The binder covers an exposed strand edge on a DUF960 domain-containing protein from Brevibacillus, along with a helix on one side and neighbouring strands on the other.

Target: MEARKMFSTDRYVTRGVNEVVPIELQRMLWSILEKRQVRGDQLDHLQIFELSAEWVDGEPLQKVLNRQEQPFHEEVIYVDHTENLAIGVTVWIIDSGTYSTALLPEEY

Starting minibinder, 74 residues: EVEFDLSKGSETLNVLGKNLKLSFKPVGDQAVFSVDINGVSFLFFGSKGVSKDDSSKKATISEKALKIIAKLLQ

Structures and outcomes here all come from prediction, with no binding measured. Initially, binder strand 5 pairs with the backbone of target Y78 and D80, while the binder's helix covers target V56 and L61. Each mutant changes the working design, meaning the best binder so far.

## Mutant 1

Q: What does E1→D + L43→V + K64→N + K67→E do?

A: The predicted effect is strongly negative, with no reliable placement. Originally, E1 hydrogen-bonds to target H81, L43 rests on K35 and I77, and the helix lysines meet acidic E59 and D57. Reduced packing and charge repulsion may both contribute.

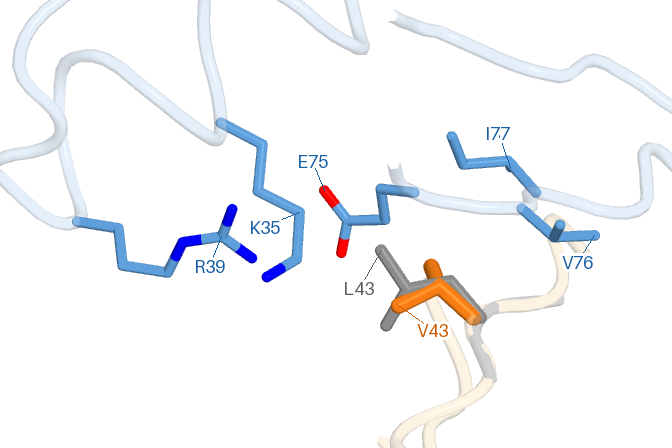
L43→V overlaid on the earlier pose, old side chain gray and new orange, with target K35, E75 and I77 in blue. Here and below, any dashes link polar atoms that lie close in one sampled model; a bond that most other predictions lack is treated as absent in the text.

## Mutant 2

Q: How does F44→K + G46→K + I61→V fare?

A: By the model, binding is far less likely, and the pose is uncertain. Strand residue F44 had covered target L61 and Y78, a hydrophobic patch that probably suits lysine poorly. G46 and I61 had only grazed the target.

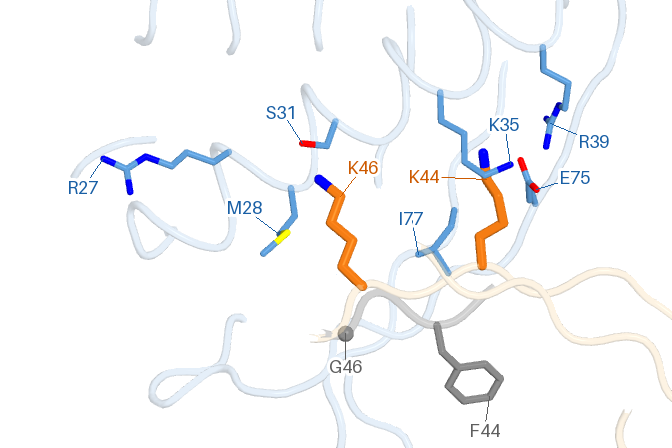
F44→K + G46→K overlaid on the earlier pose, with target M28, K35 and I77.

## Mutant 3

Q: What follows from T60→H + I68→E?

A: A large negative effect is predicted, without a dependable pose. T60 had touched target H81, and helix residue I68 had nestled among E54, V56, L61 and Y78. Glutamate there would plausibly bury a charge beside another acid.

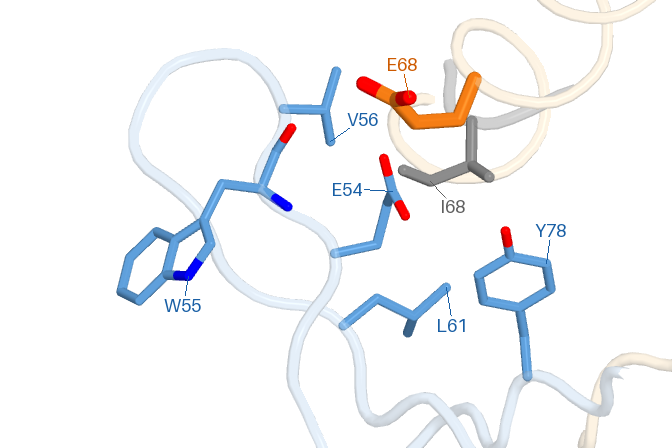
I68→E overlaid on the earlier pose, with target E54, V56, L61 and Y78.

## Mutant 4

Q: And E1→S + G46→Q + A65→I?

A: The predicted effect is negative. Helix residue I65 reaches target D80, which Q46 merely brushes, but binder positions 1, 47 and 60 lose contacts with H81, perhaps outweighing that gain.

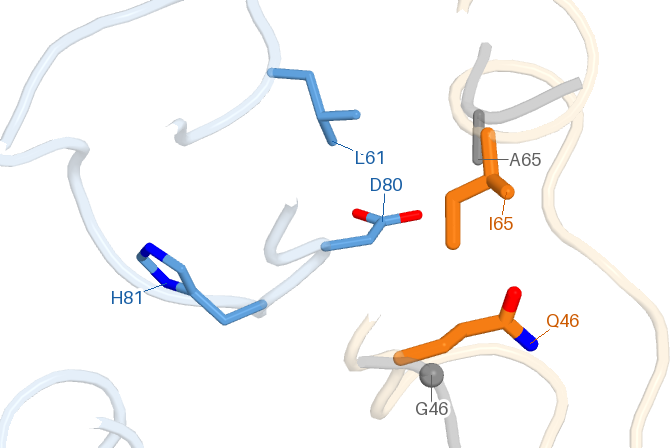
A65→I + G46→Q near target L61, D80 and H81.

## Mutant 5

Q: What about V32→Y + F42→V + F44→M, in the sheet?

A: This mutant is less likely to bind, by the model. Y32 loses valine's contact with target K35, and M44 gives up phenylalanine's packing against L61 and Y78, suggesting a looser fit.

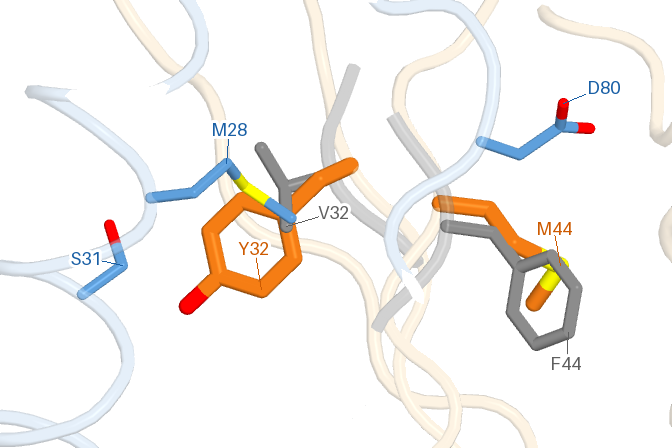
F44→M + V32→Y, old binder overlaid on the new pose, with target M28, S31 and D80.

## Mutant 6

Q: Where does L43→K + S62→A + K67→T lead?

A: The predicted effect is sharply negative, and placement is unreliable. Likely costs include a lysine where leucine lay against target K35 and I77, and losing the side chains that bonded to D80 and D57.

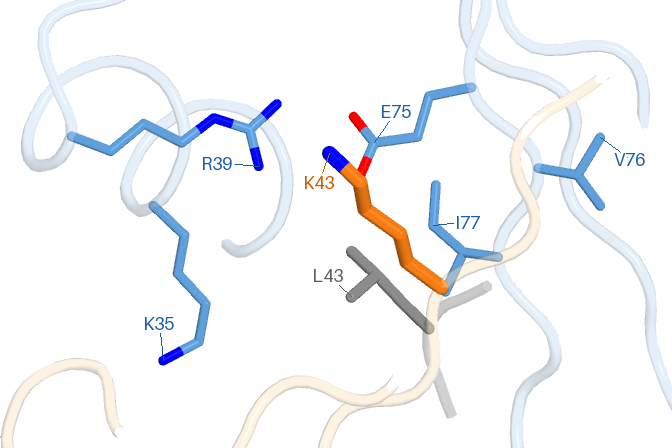
L43→K with target K35, R39 and I77.

## Mutant 7

Q: How does K21→Y + Q30→N + S47→K + I68→L compare?

A: The predicted effect is about neutral, so the start remains the working design. L68 keeps isoleucine's partners except target L61. Binder T60 gains hydrogen bonds to H81 as positions 1 and 47 lose theirs, possibly an even trade.

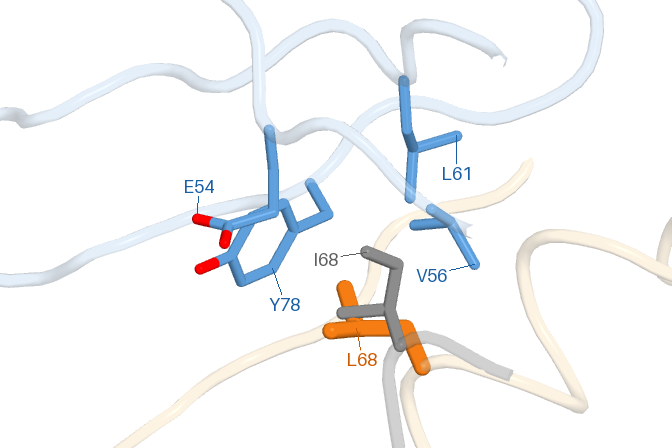
I68→L among target E54, V56, L61 and Y78.

## Mutant 8

Q: What comes of V27→I + F45→M + I68→L?

A: The predicted effect is positive, and this becomes the working design. The pose shifts: L43 takes over F45's backbone pairing with target Y78 and D80, loop residue I27 reaches S31, and binder D36 forms a salt bridge with K35. M45 and L68 touch less than their predecessors, so the benefit may lie in the rearrangement.

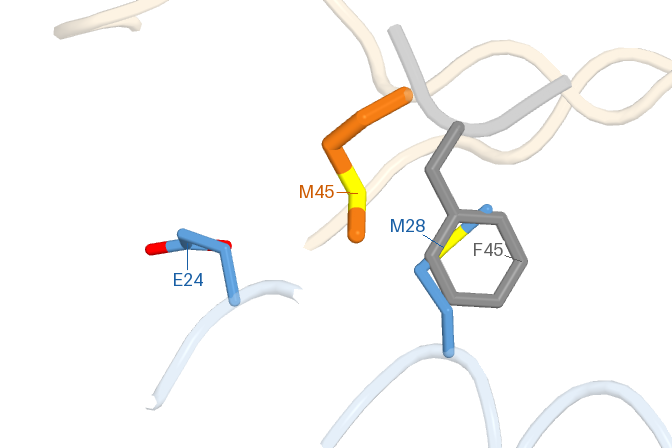
F45→M, old binder overlaid on the new pose, with target E24 and M28.

## Mutant 9

Q: What does S41→F + L43→F + M45→H + I61→V bring?

A: Binding becomes much less likely, by the model. F43 touches more of the target's helix and H45 reaches E24, but S41's hydrogen bonds to K35 and E75 vanish, as does binder D36's salt bridge. Added bulk apparently cannot replace them.

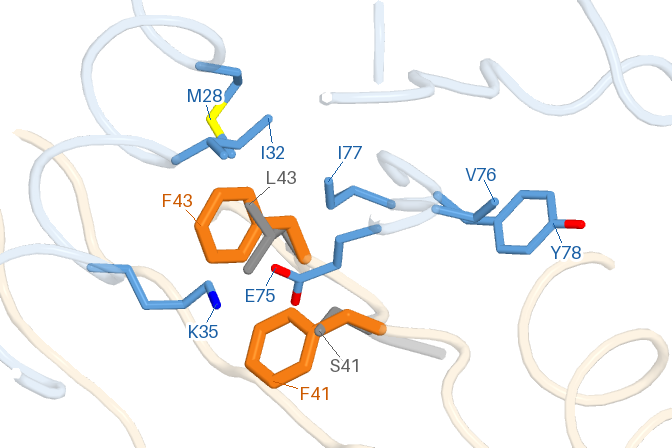
L43→F + S41→F against target I32, K35, E75 and I77.

## Mutant 10

Q: And M45→K + I61→Y?

A: A strongly negative effect is predicted, with no trustworthy pose. Lysine puts charge where methionine lay against target M28, and tyrosine may crowd D80 and H81, which I61 only skimmed.

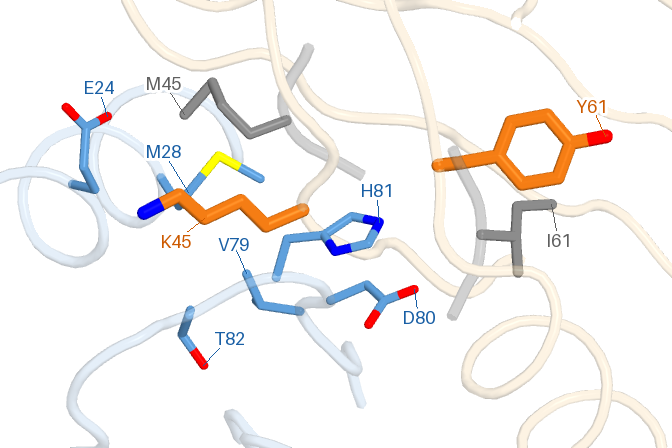
M45→K + I61→Y overlaid on the earlier pose, with target M28, D80 and H81.

## Mutant 11

Q: How does F42→V + I61→N + L68→I turn out?

A: The model makes it far less likely to bind. F42 and L68 both pressed on target Y78, whereas V42 scarcely reaches it and I68 favors V56 and L61. Uncovering Y78 may matter, as may losing binder T60's hydrogen bonds to H81.

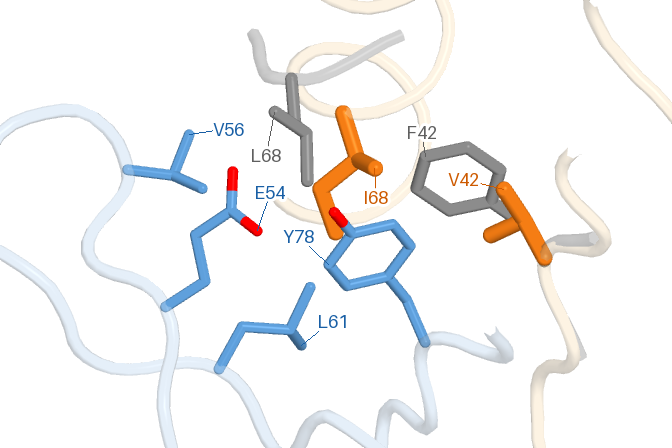
L68→I + F42→V around target V56, L61 and Y78.

## Mutant 12

Q: What happens with I27→K + L43→N + F44→I + I61→V?

A: The predicted effect is heavily negative, leaving the pose unresolved. I27 had touched target S31, F44 had met D80, and L43 had sat among M28, I32 and I77, where polar asparagine probably fits badly.

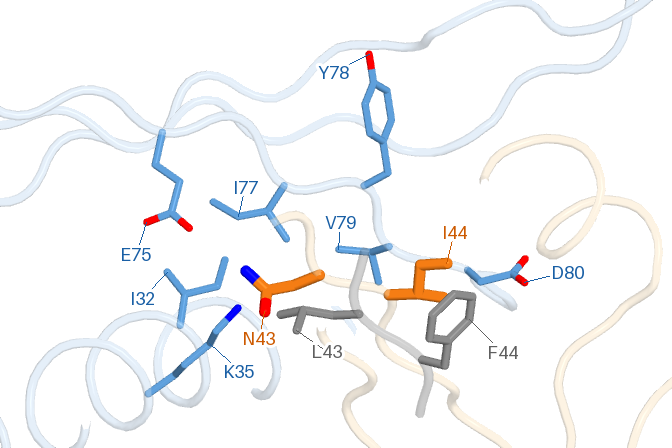
L43→N + F44→I overlaid on the earlier pose, with target I32, I77 and D80.

## Mutant 13

Q: What about K25→E + S34→T + S47→N + A65→V?

A: By the model it is more likely to bind, and all these changes carry forward. The pose shifts, and strand residue E25 replaces binder D36 as salt-bridge partner to target K35, which the old lysine would tend to repel. V65 adds L61 to alanine's contact with D80. Either could help.

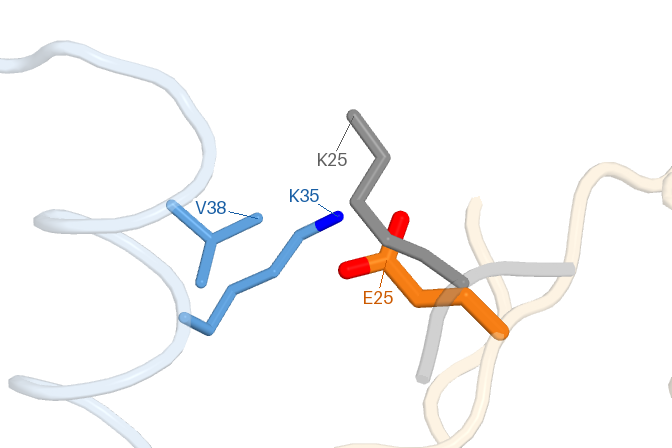
K25→E, old binder overlaid on the new pose, with target K35 and V38.

## Mutant 14

Q: Where does E1→Q + V65→Y lead?

A: The predicted effect is positive, giving a new working design. Y65 keeps valine's contacts, adds target Y78, and hydrogen-bonds to the backbone of Y78 and D80. Binder F42 also settles against V76 and Y78. Q1 makes no lasting contact, so tyrosine's ring and hydroxyl offer a plausible, though not isolated, explanation.

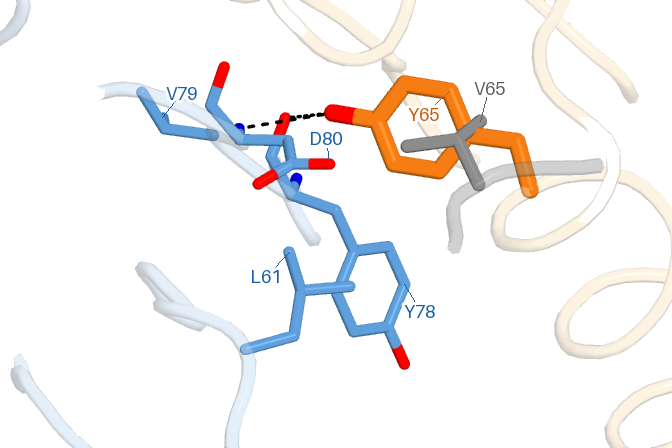
V65→Y beside target L61, Y78 and D80.

## Mutant 15

Q: How does Q30→F + G46→A + Y65→V fare?

A: Binding is less likely, by the model. Loop residue F30 spreads over the target's helix and A46 meets D80, but this apparently fails to offset losing Y65's hydrogen bonds and F42's packing.

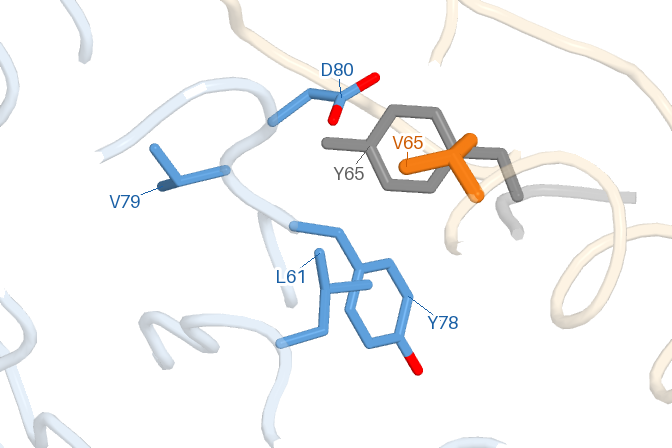
Y65→V beside target L61, Y78 and D80.

## Mutant 16

Q: What does K18→R + S55→G do?

A: The predicted effect is strongly negative. Neither position steadily touches the target, before or after. Binder N47 and K48 lose backbone bonds to target D80, but the contacts do not explain why.

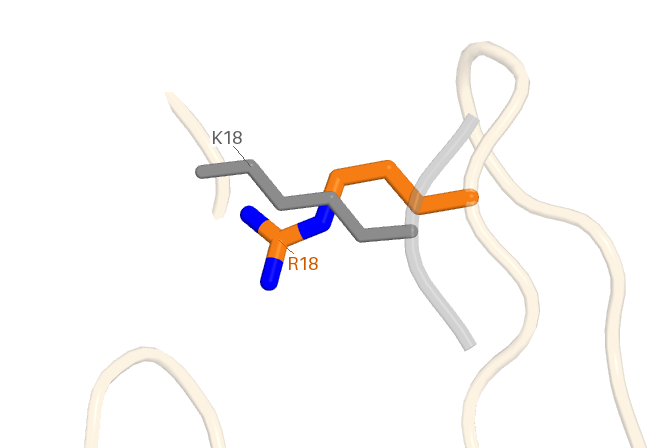
K18→R, with no target residue near enough to draw.

## Mutant 17

Q: And E25→K + M45→V + Y65→K + L68→T?

A: This mutant is far less likely to bind, by the model. In a shifted pose, K25 loses target K35, V45 loses backbone pairing with Y78 and D80, and both helix positions release Y78. New salt bridges, including binder K65 to D80, seem insufficient compensation.

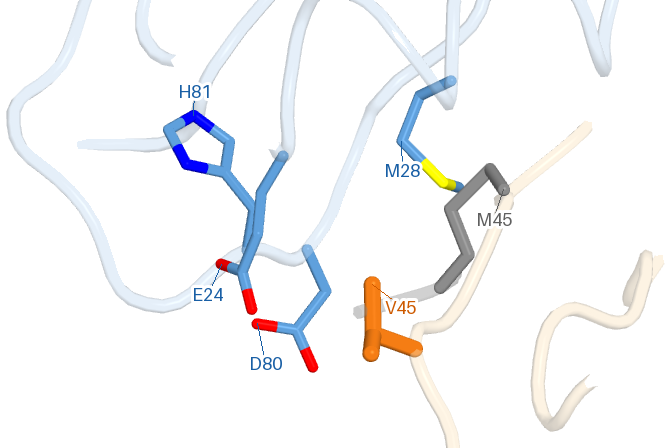
M45→V, old binder overlaid on the new pose, with target M28, D80 and H81.

## Mutant 18

Q: What follows from S41→D + G46→A + Y65→V + L72→K?

A: A negative effect is predicted. D41 loses serine's hydrogen bond to target E75, perhaps through repulsion. K72 gains a salt bridge with E54, but neither it nor V65 keeps the packing against Y78.

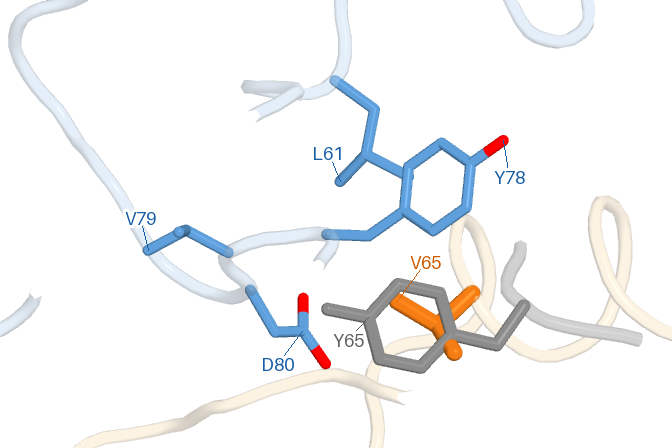
Y65→V near target L61, Y78, V79 and D80.

## What the target wants

The best design is mutant 14, predicted to be far more likely to bind than the start. It carries E1→Q + K25→E + V27→I + S34→T + F45→M + S47→N + A65→Y + I68→L.

Final sequence: QVEFDLSKGSETLNVLGKNLKLSFEPIGDQAVFTVDINGVSFLFMGNKGVSKDDSSKKATISEKYLKLIAKLLQ

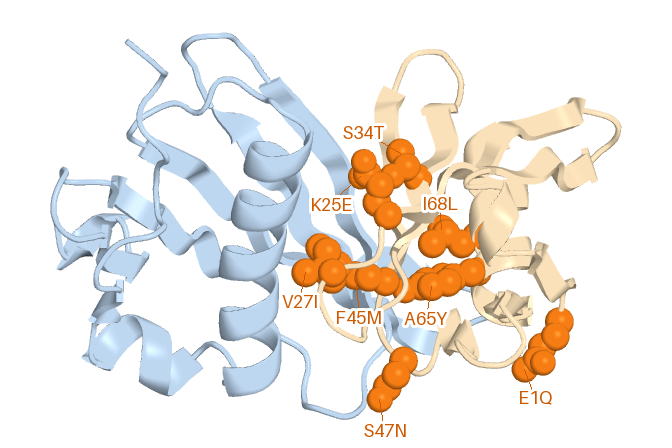
The final complex, target pale blue and binder pale orange, with side chains differing from the start as orange spheres.

The predictions favor a binder strand paired with target V76, Y78 and D80, with hydrophobic L43 and M45 covering target I77. They favor surrounding target Y78 with binder F42, F44, L68, L72 and Y65, whose hydroxyl can also reach the target's backbone. At the rim, they favor complementary polar groups: binder E25 against target K35, S41 against E75, and K64, K67 and K71 against E59, D57 and E54.

Changes came in groups, so individual preferences remain inferences. The predictions disfavor charged or polar replacements at binder positions 43, 44, 45 and 68, smaller side chains around target Y78, and extra bulk bought at the cost of hydrogen bonds.